# Reading an antibody interface on a cupin domain

The starting design was an antibody Fv whose two chains both rested against a cupin type-2 domain-containing protein from Actinomycetota.

Target sequence: MRRVNLSAPEFAYDDQDPDGYRAGMFRMGPLLGAARLGASLYELPPGQALCPYHYEYGEEEWLLVLSGRPTVRHPDGADELEPLDVVCFPRGPEGAHQIRNDSEESVRVLLWSEITHPTATVYPDSGKVGVWTGNRDDDVMVRKSDAVGYYEGED

Starting design: VH: QVQLVQSGAEVKKPGSSVKVSCKASGYTFSSNRIEWVRQAPGQGLEWMGIIRLSSGSTDYNQRFKGRVTITADESTSTAYMELSSLRSEDTAVYYCARNDLYGYQADDLWGQGTLVTVSS VL: DIVMTQTPLSLSVTPGQPASISCRSSQSLKYFGRPILLHWYLQKPGQSPQLLIYEVLVRYSGVPDRFSGSGSGTDFTLKISRVEAEDVGVYYCMQDVKDPHTFGQGTKLEIK

All structures and binding changes described here were computed, not observed in experiments. Residues are numbered sequentially along each chain.

Heavy-chain R33 and R52 formed salt bridges with target D137, while CDR-H3 lay against target G134, N135 and R136. Light-chain R34, in CDR-L1, met target W132, R136 and D139, and light-chain S28 and K30 reached target D14, Q16 and D17. In CDR-L2, light-chain L57 and V58 covered a helical patch at target P30 and L31.

## CDR-H3 and the light-chain loops

Once heavy-chain L101F and light-chain S28T/L57D were in the sequence, predicted affinity was far lower. The leucines had rested on target N135/R136 and P30/L31, and the serine had hydrogen-bonded to target D14 and Q16. The variant could not be placed reliably. Aspartate plausibly suited the nonpolar patch poorly.

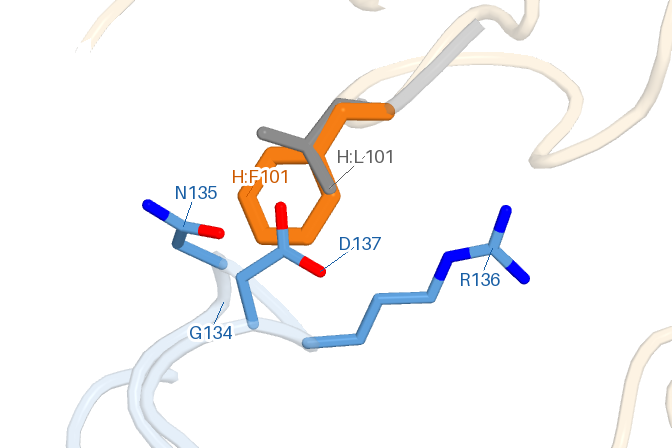
Heavy-chain L101F overlaid on the parent's pose, with the old side chain gray, the new one orange and target G134 to D137 blue. Each close-up shows one of several predicted models, with close polar atoms joined by dashes; only those that persist from model to model count as bonds in the text.

Under heavy-chain R33S/L101P and light-chain R34S/L57F, computed affinity moved sharply downward. No dependable structure emerged, but short, neutral serines could not reproduce the arginines' salt bridges to target D137 and D139.

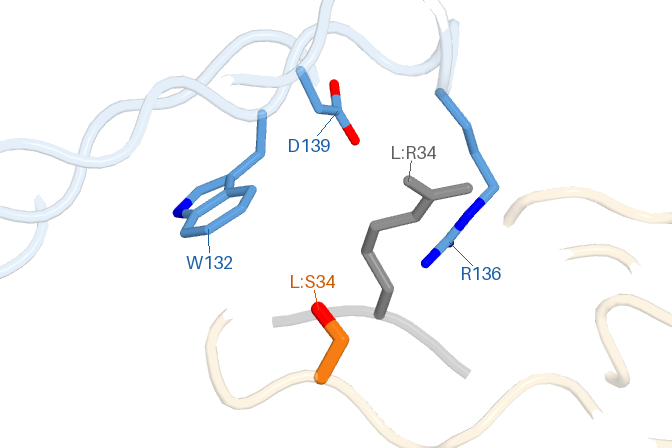
Light-chain R34S beside target W132, R136 and D139.

The model said heavy-chain N99Y/D100E/Q105D with light-chain V58I weakened the interface. The tyrosine preserved a hydrogen bond to target R136, and the isoleucine still met target P30. However, heavy-chain D105 only grazed R136, where the longer glutamine had packed, and light-chain L57 slipped off P30. Looser packing may have contributed.

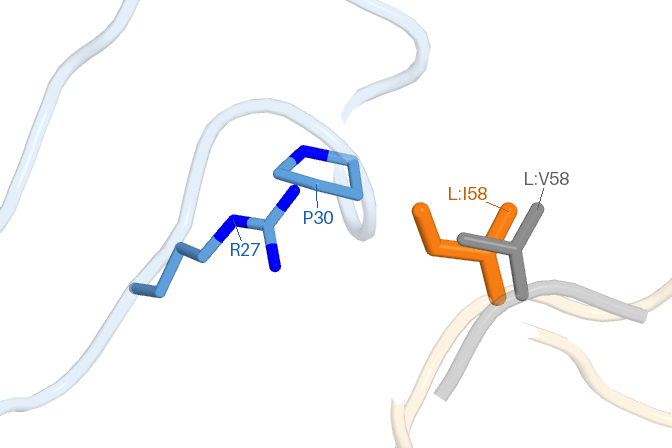
Light-chain V58I beside target R27 and P30.

Light-chain Y31F/F32Y was predicted to be roughly affinity-neutral. Both CDR-L1 positions had been largely idle. Now F31 lay against target W132 and R136, and the Y32 hydroxyl bonded to target D17. The added contacts brought no clear advantage, and the starting design remained the parent.

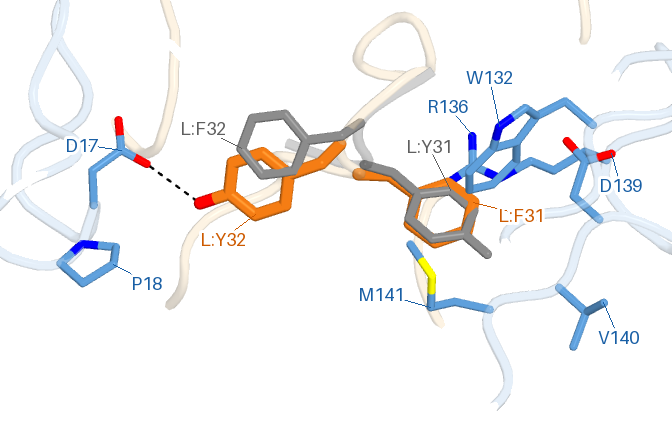
Light-chain Y31F/F32Y among target residues including D17, W132 and R136.

With heavy-chain N99S/D107M and light-chain K30R/L57I in place, expected affinity was much lower. The arginine added a salt bridge to target D14, but the serine lost the hydrogen bond to target R136, and the isoleucine kept target L31 without P30. Light-chain S28 also lost its backbone hydrogen bond to target Q16.

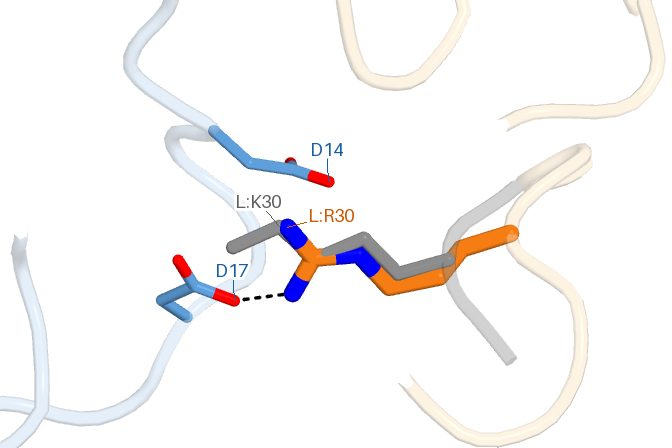
Light-chain K30R with target D14 and D17.

Under light-chain L29V/P35D, modelled affinity moved upward, and this variant became the parent. Position 29 made no lasting target contact before or after, while position 35 went from grazing target R27 to grazing R136. The benefit may have been indirect: heavy-chain R33 gained a hydrogen bond to target N135, and heavy-chain Q105 bonded to the target backbone at G134 and R136. Meanwhile, heavy-chain N99 and light-chain D96 lost their bonds to R136.

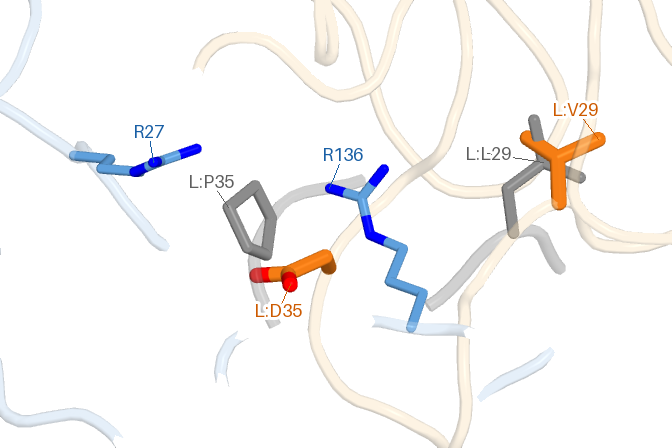
Light-chain L29V/P35D with target R27 and R136.

## The charged centre and its flanks

According to the model, heavy-chain R33L/R52S with light-chain R34L greatly weakened the interface. The heavy-chain arginines had both paired with target D137, and the light-chain arginine had leaned on target W132. The variant's placement was uncertain, but removing both partners of that carboxylate was a likely cost.

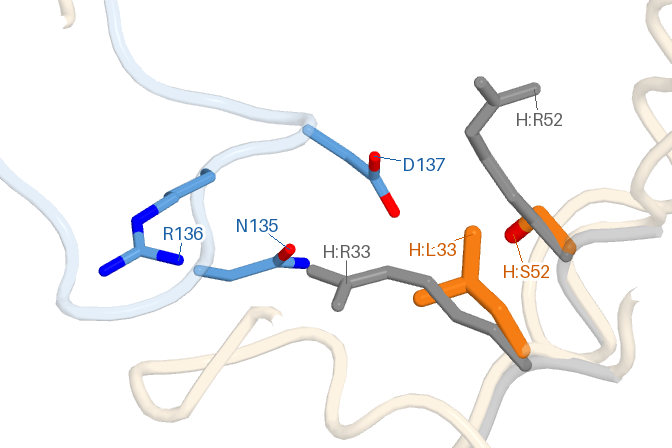
Heavy-chain R33L/R52S overlaid on the parent's pose near target N135, R136 and D137.

The prediction for heavy-chain R33K with light-chain E55G/V58Y was strongly affinity-reducing. Lysine kept the salt bridge to target D137 but lost the hydrogen bond to N135, suggesting that arginine's branched head supplied more than charge. Glycine removed a salt bridge to target R136, another possible cause, while tyrosine still covered target P30.

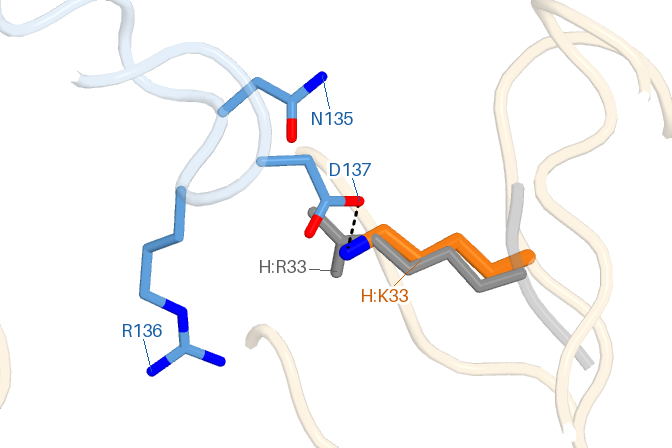
Heavy-chain R33K beside target N135, R136 and D137.

Once heavy-chain S54N/L101I and light-chain K30N/L57I were introduced, predicted affinity was higher, and all four were carried forward. Light-chain I57 packed against target R27 and P30 instead of P30 and L31. Heavy-chain I101 stayed on target N135, which heavy-chain N54 now brushed. Light-chain N30 gave up salt bridges to target D14 and D17, while light-chain D35 gained one to target R136, perhaps a more valuable partner.

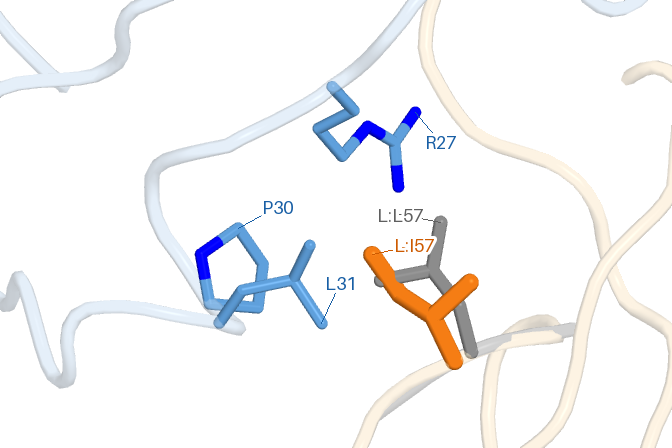
Light-chain L57I with target R27, P30 and L31.

Under heavy-chain R33Q/R52K and light-chain R34K, computed affinity fell steeply. The antibody sat differently, with the new heavy-chain residues bonding to target G134 and N135 rather than D137. Light-chain K34 lacked the arginine's salt bridge to target E56 and its packing on W132. Even the charge-conserving lysines did not inherit the old contacts.

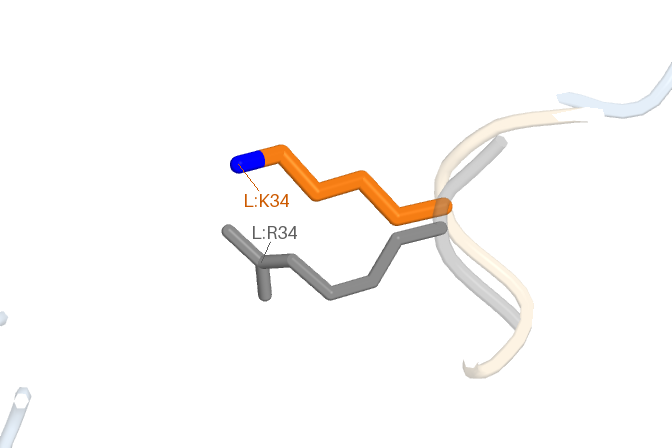
Light-chain R34K, with the parent overlaid on the variant's pose.

## CDR-L1, CDR-L2 and their heavy-chain neighbours

The model said heavy-chain S57T with light-chain N30K/Y31P/I57L weakened the interface severely. The threonine stayed clear of the target, and the lysine recovered salt bridges to target D14 and D17. But proline lost tyrosine's contacts with target R136 and D139, and leucine only skimmed target R27 and L31. Light-chain D35 and E55 also lost their bridges to R136, suggesting damage to the whole cluster around it.

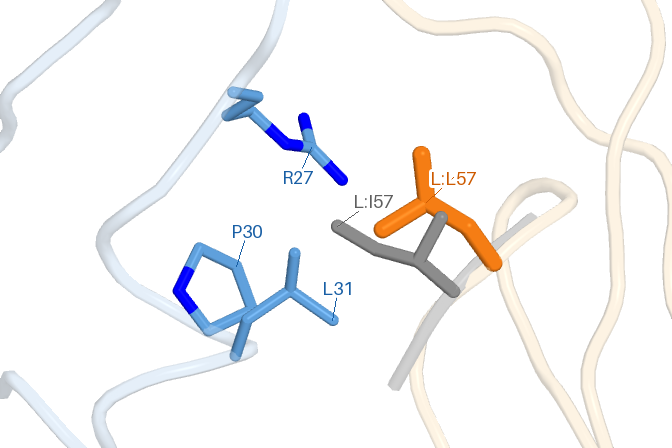
Light-chain I57L beside target R27, P30 and L31.

Heavy-chain I101L with light-chain D35P/I57L was computed to be strongly affinity-reducing. These reversions removed a carboxylate paired with target R136 and changed the side chains against target N135, R27 and P30. Without a trustworthy structure, the cause stayed unresolved.

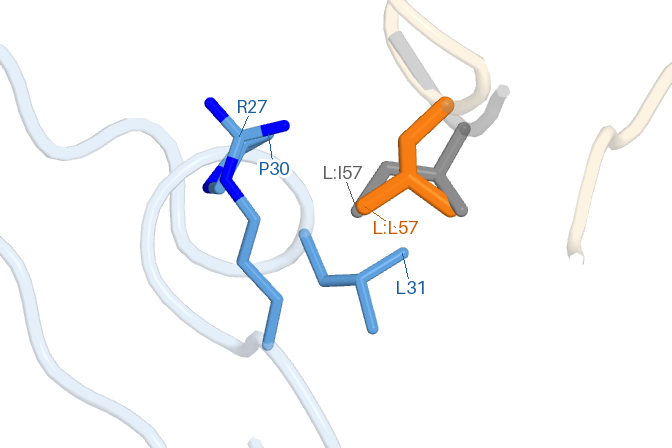
Light-chain I57L with target R27, P30 and L31.

With heavy-chain Q105G and light-chain F32I/R34K/V58I present, expected affinity was far lower. In the parent, the glutamine had bonded to the backbone of target G134, the phenylalanine had covered target W132 and M141, and the arginine had paired with target E56. Any of these might have suffered, but the model settled on no reliable arrangement.

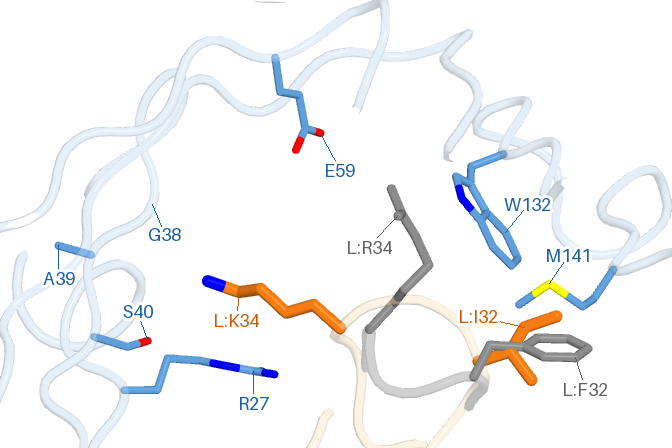
Light-chain F32I/R34K overlaid on the parent's pose near target residues including E59, W132 and M141.

Under heavy-chain R33Q and light-chain F32W, modelled affinity dropped sharply. The larger ring kept target W132 and M141 and added V140, but the glutamine held neither target N135 nor D137. Light-chain R34 also lost its bridge to target E56. Extra nonpolar contact apparently could not offset these losses.

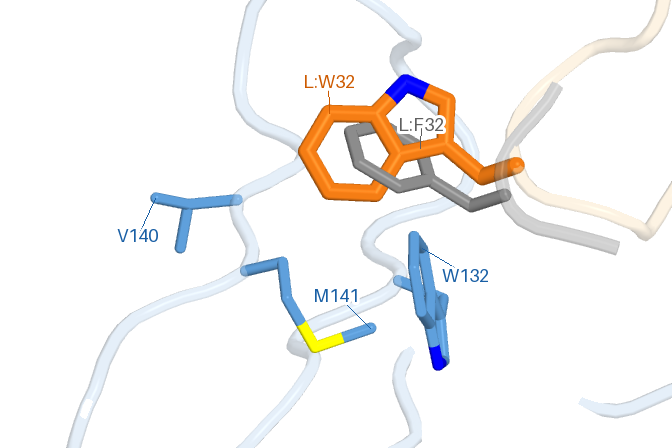
Light-chain F32W with target W132, V140 and M141.

## Around CDR-H3

In the model, heavy-chain R52Y/I101N with light-chain R34N/L37I greatly weakened the interface. Heavy-chain N101 added hydrogen bonds to target N135 and the R136 backbone. Yet replacing the arginines removed salt bridges to target D137 and E56, light-chain I37 scarcely reached target R136, and light-chain D35 lost its bridge there. The lost charge pairs probably outweighed the new bonds.

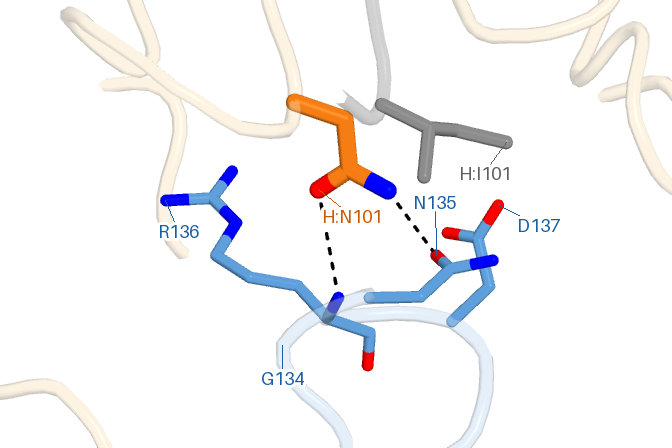
Heavy-chain I101N beside target G134 to D137.

Heavy-chain Y104I/D107M with light-chain V58I was predicted to be affinity-enhancing, and these mutations were kept. Heavy-chain I104 brushed target R136, where tyrosine had made no stable contact. Heavy-chain position 107 stayed off the target, and light-chain position 58 stayed on target P30. These small contact changes did not explain the gain.

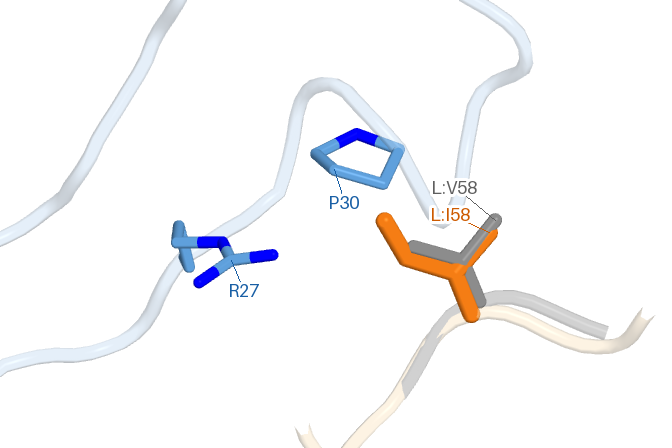
Light-chain V58I with target R27 and P30.

## What the target asked of a binder

That variant was the best overall, with predicted binding far stronger than at the start. It carried heavy-chain S54N/L101I/Y104I/D107M and light-chain L29V/K30N/P35D/L57I/V58I.

Final design: VH: QVQLVQSGAEVKKPGSSVKVSCKASGYTFSSNRIEWVRQAPGQGLEWMGIIRLNSGSTDYNQRFKGRVTITADESTSTAYMELSSLRSEDTAVYYCARNDIYGIQAMDLWGQGTLVTVSS VL: DIVMTQTPLSLSVTPGQPASISCRSSQSVNYFGRDILLHWYLQKPGQSPQLLIYEVIIRYSGVPDRFSGSGSGTDFTLKISRVEAEDVGVYYCMQDVKDPHTFGQGTKLEIK

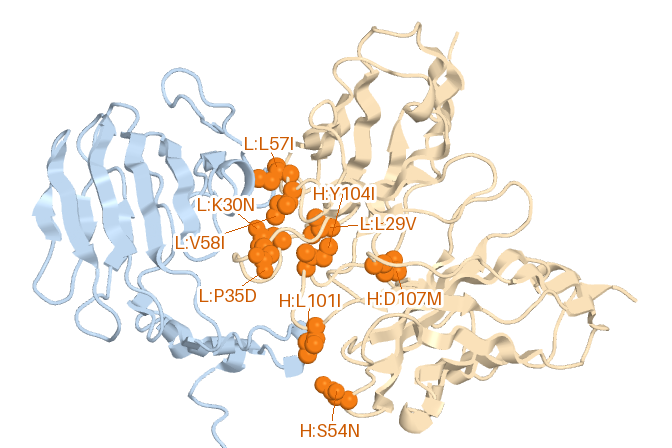
The final complex, with the target pale blue, the binder pale orange and side chains differing from the start as orange spheres.

Because mutations always came in groups, individual preferences remained inferences. The predictions favored arginines at heavy-chain 33 and 52 against target D137, and at light-chain 34 against target E56, E59 and W132. They favored surrounding target R136 with acidic light-chain D35 and E55, packing from light-chain Y31 and L37, and backbone hydrogen bonds from heavy-chain Q105.

For packing elsewhere, the favored design used aromatic light-chain F32 on target W132 and M141, heavy-chain I101 on target N135, and light-chain I57 and I58 over target P30. Both light-chain isoleucines also appeared in variants predicted to bind worse, so neither guaranteed a gain.

The predictions argued against replacing the three arginines, even with lysine, against stripping acidic partners from target R136, and against trading that central network for salt bridges to target D14 and D17.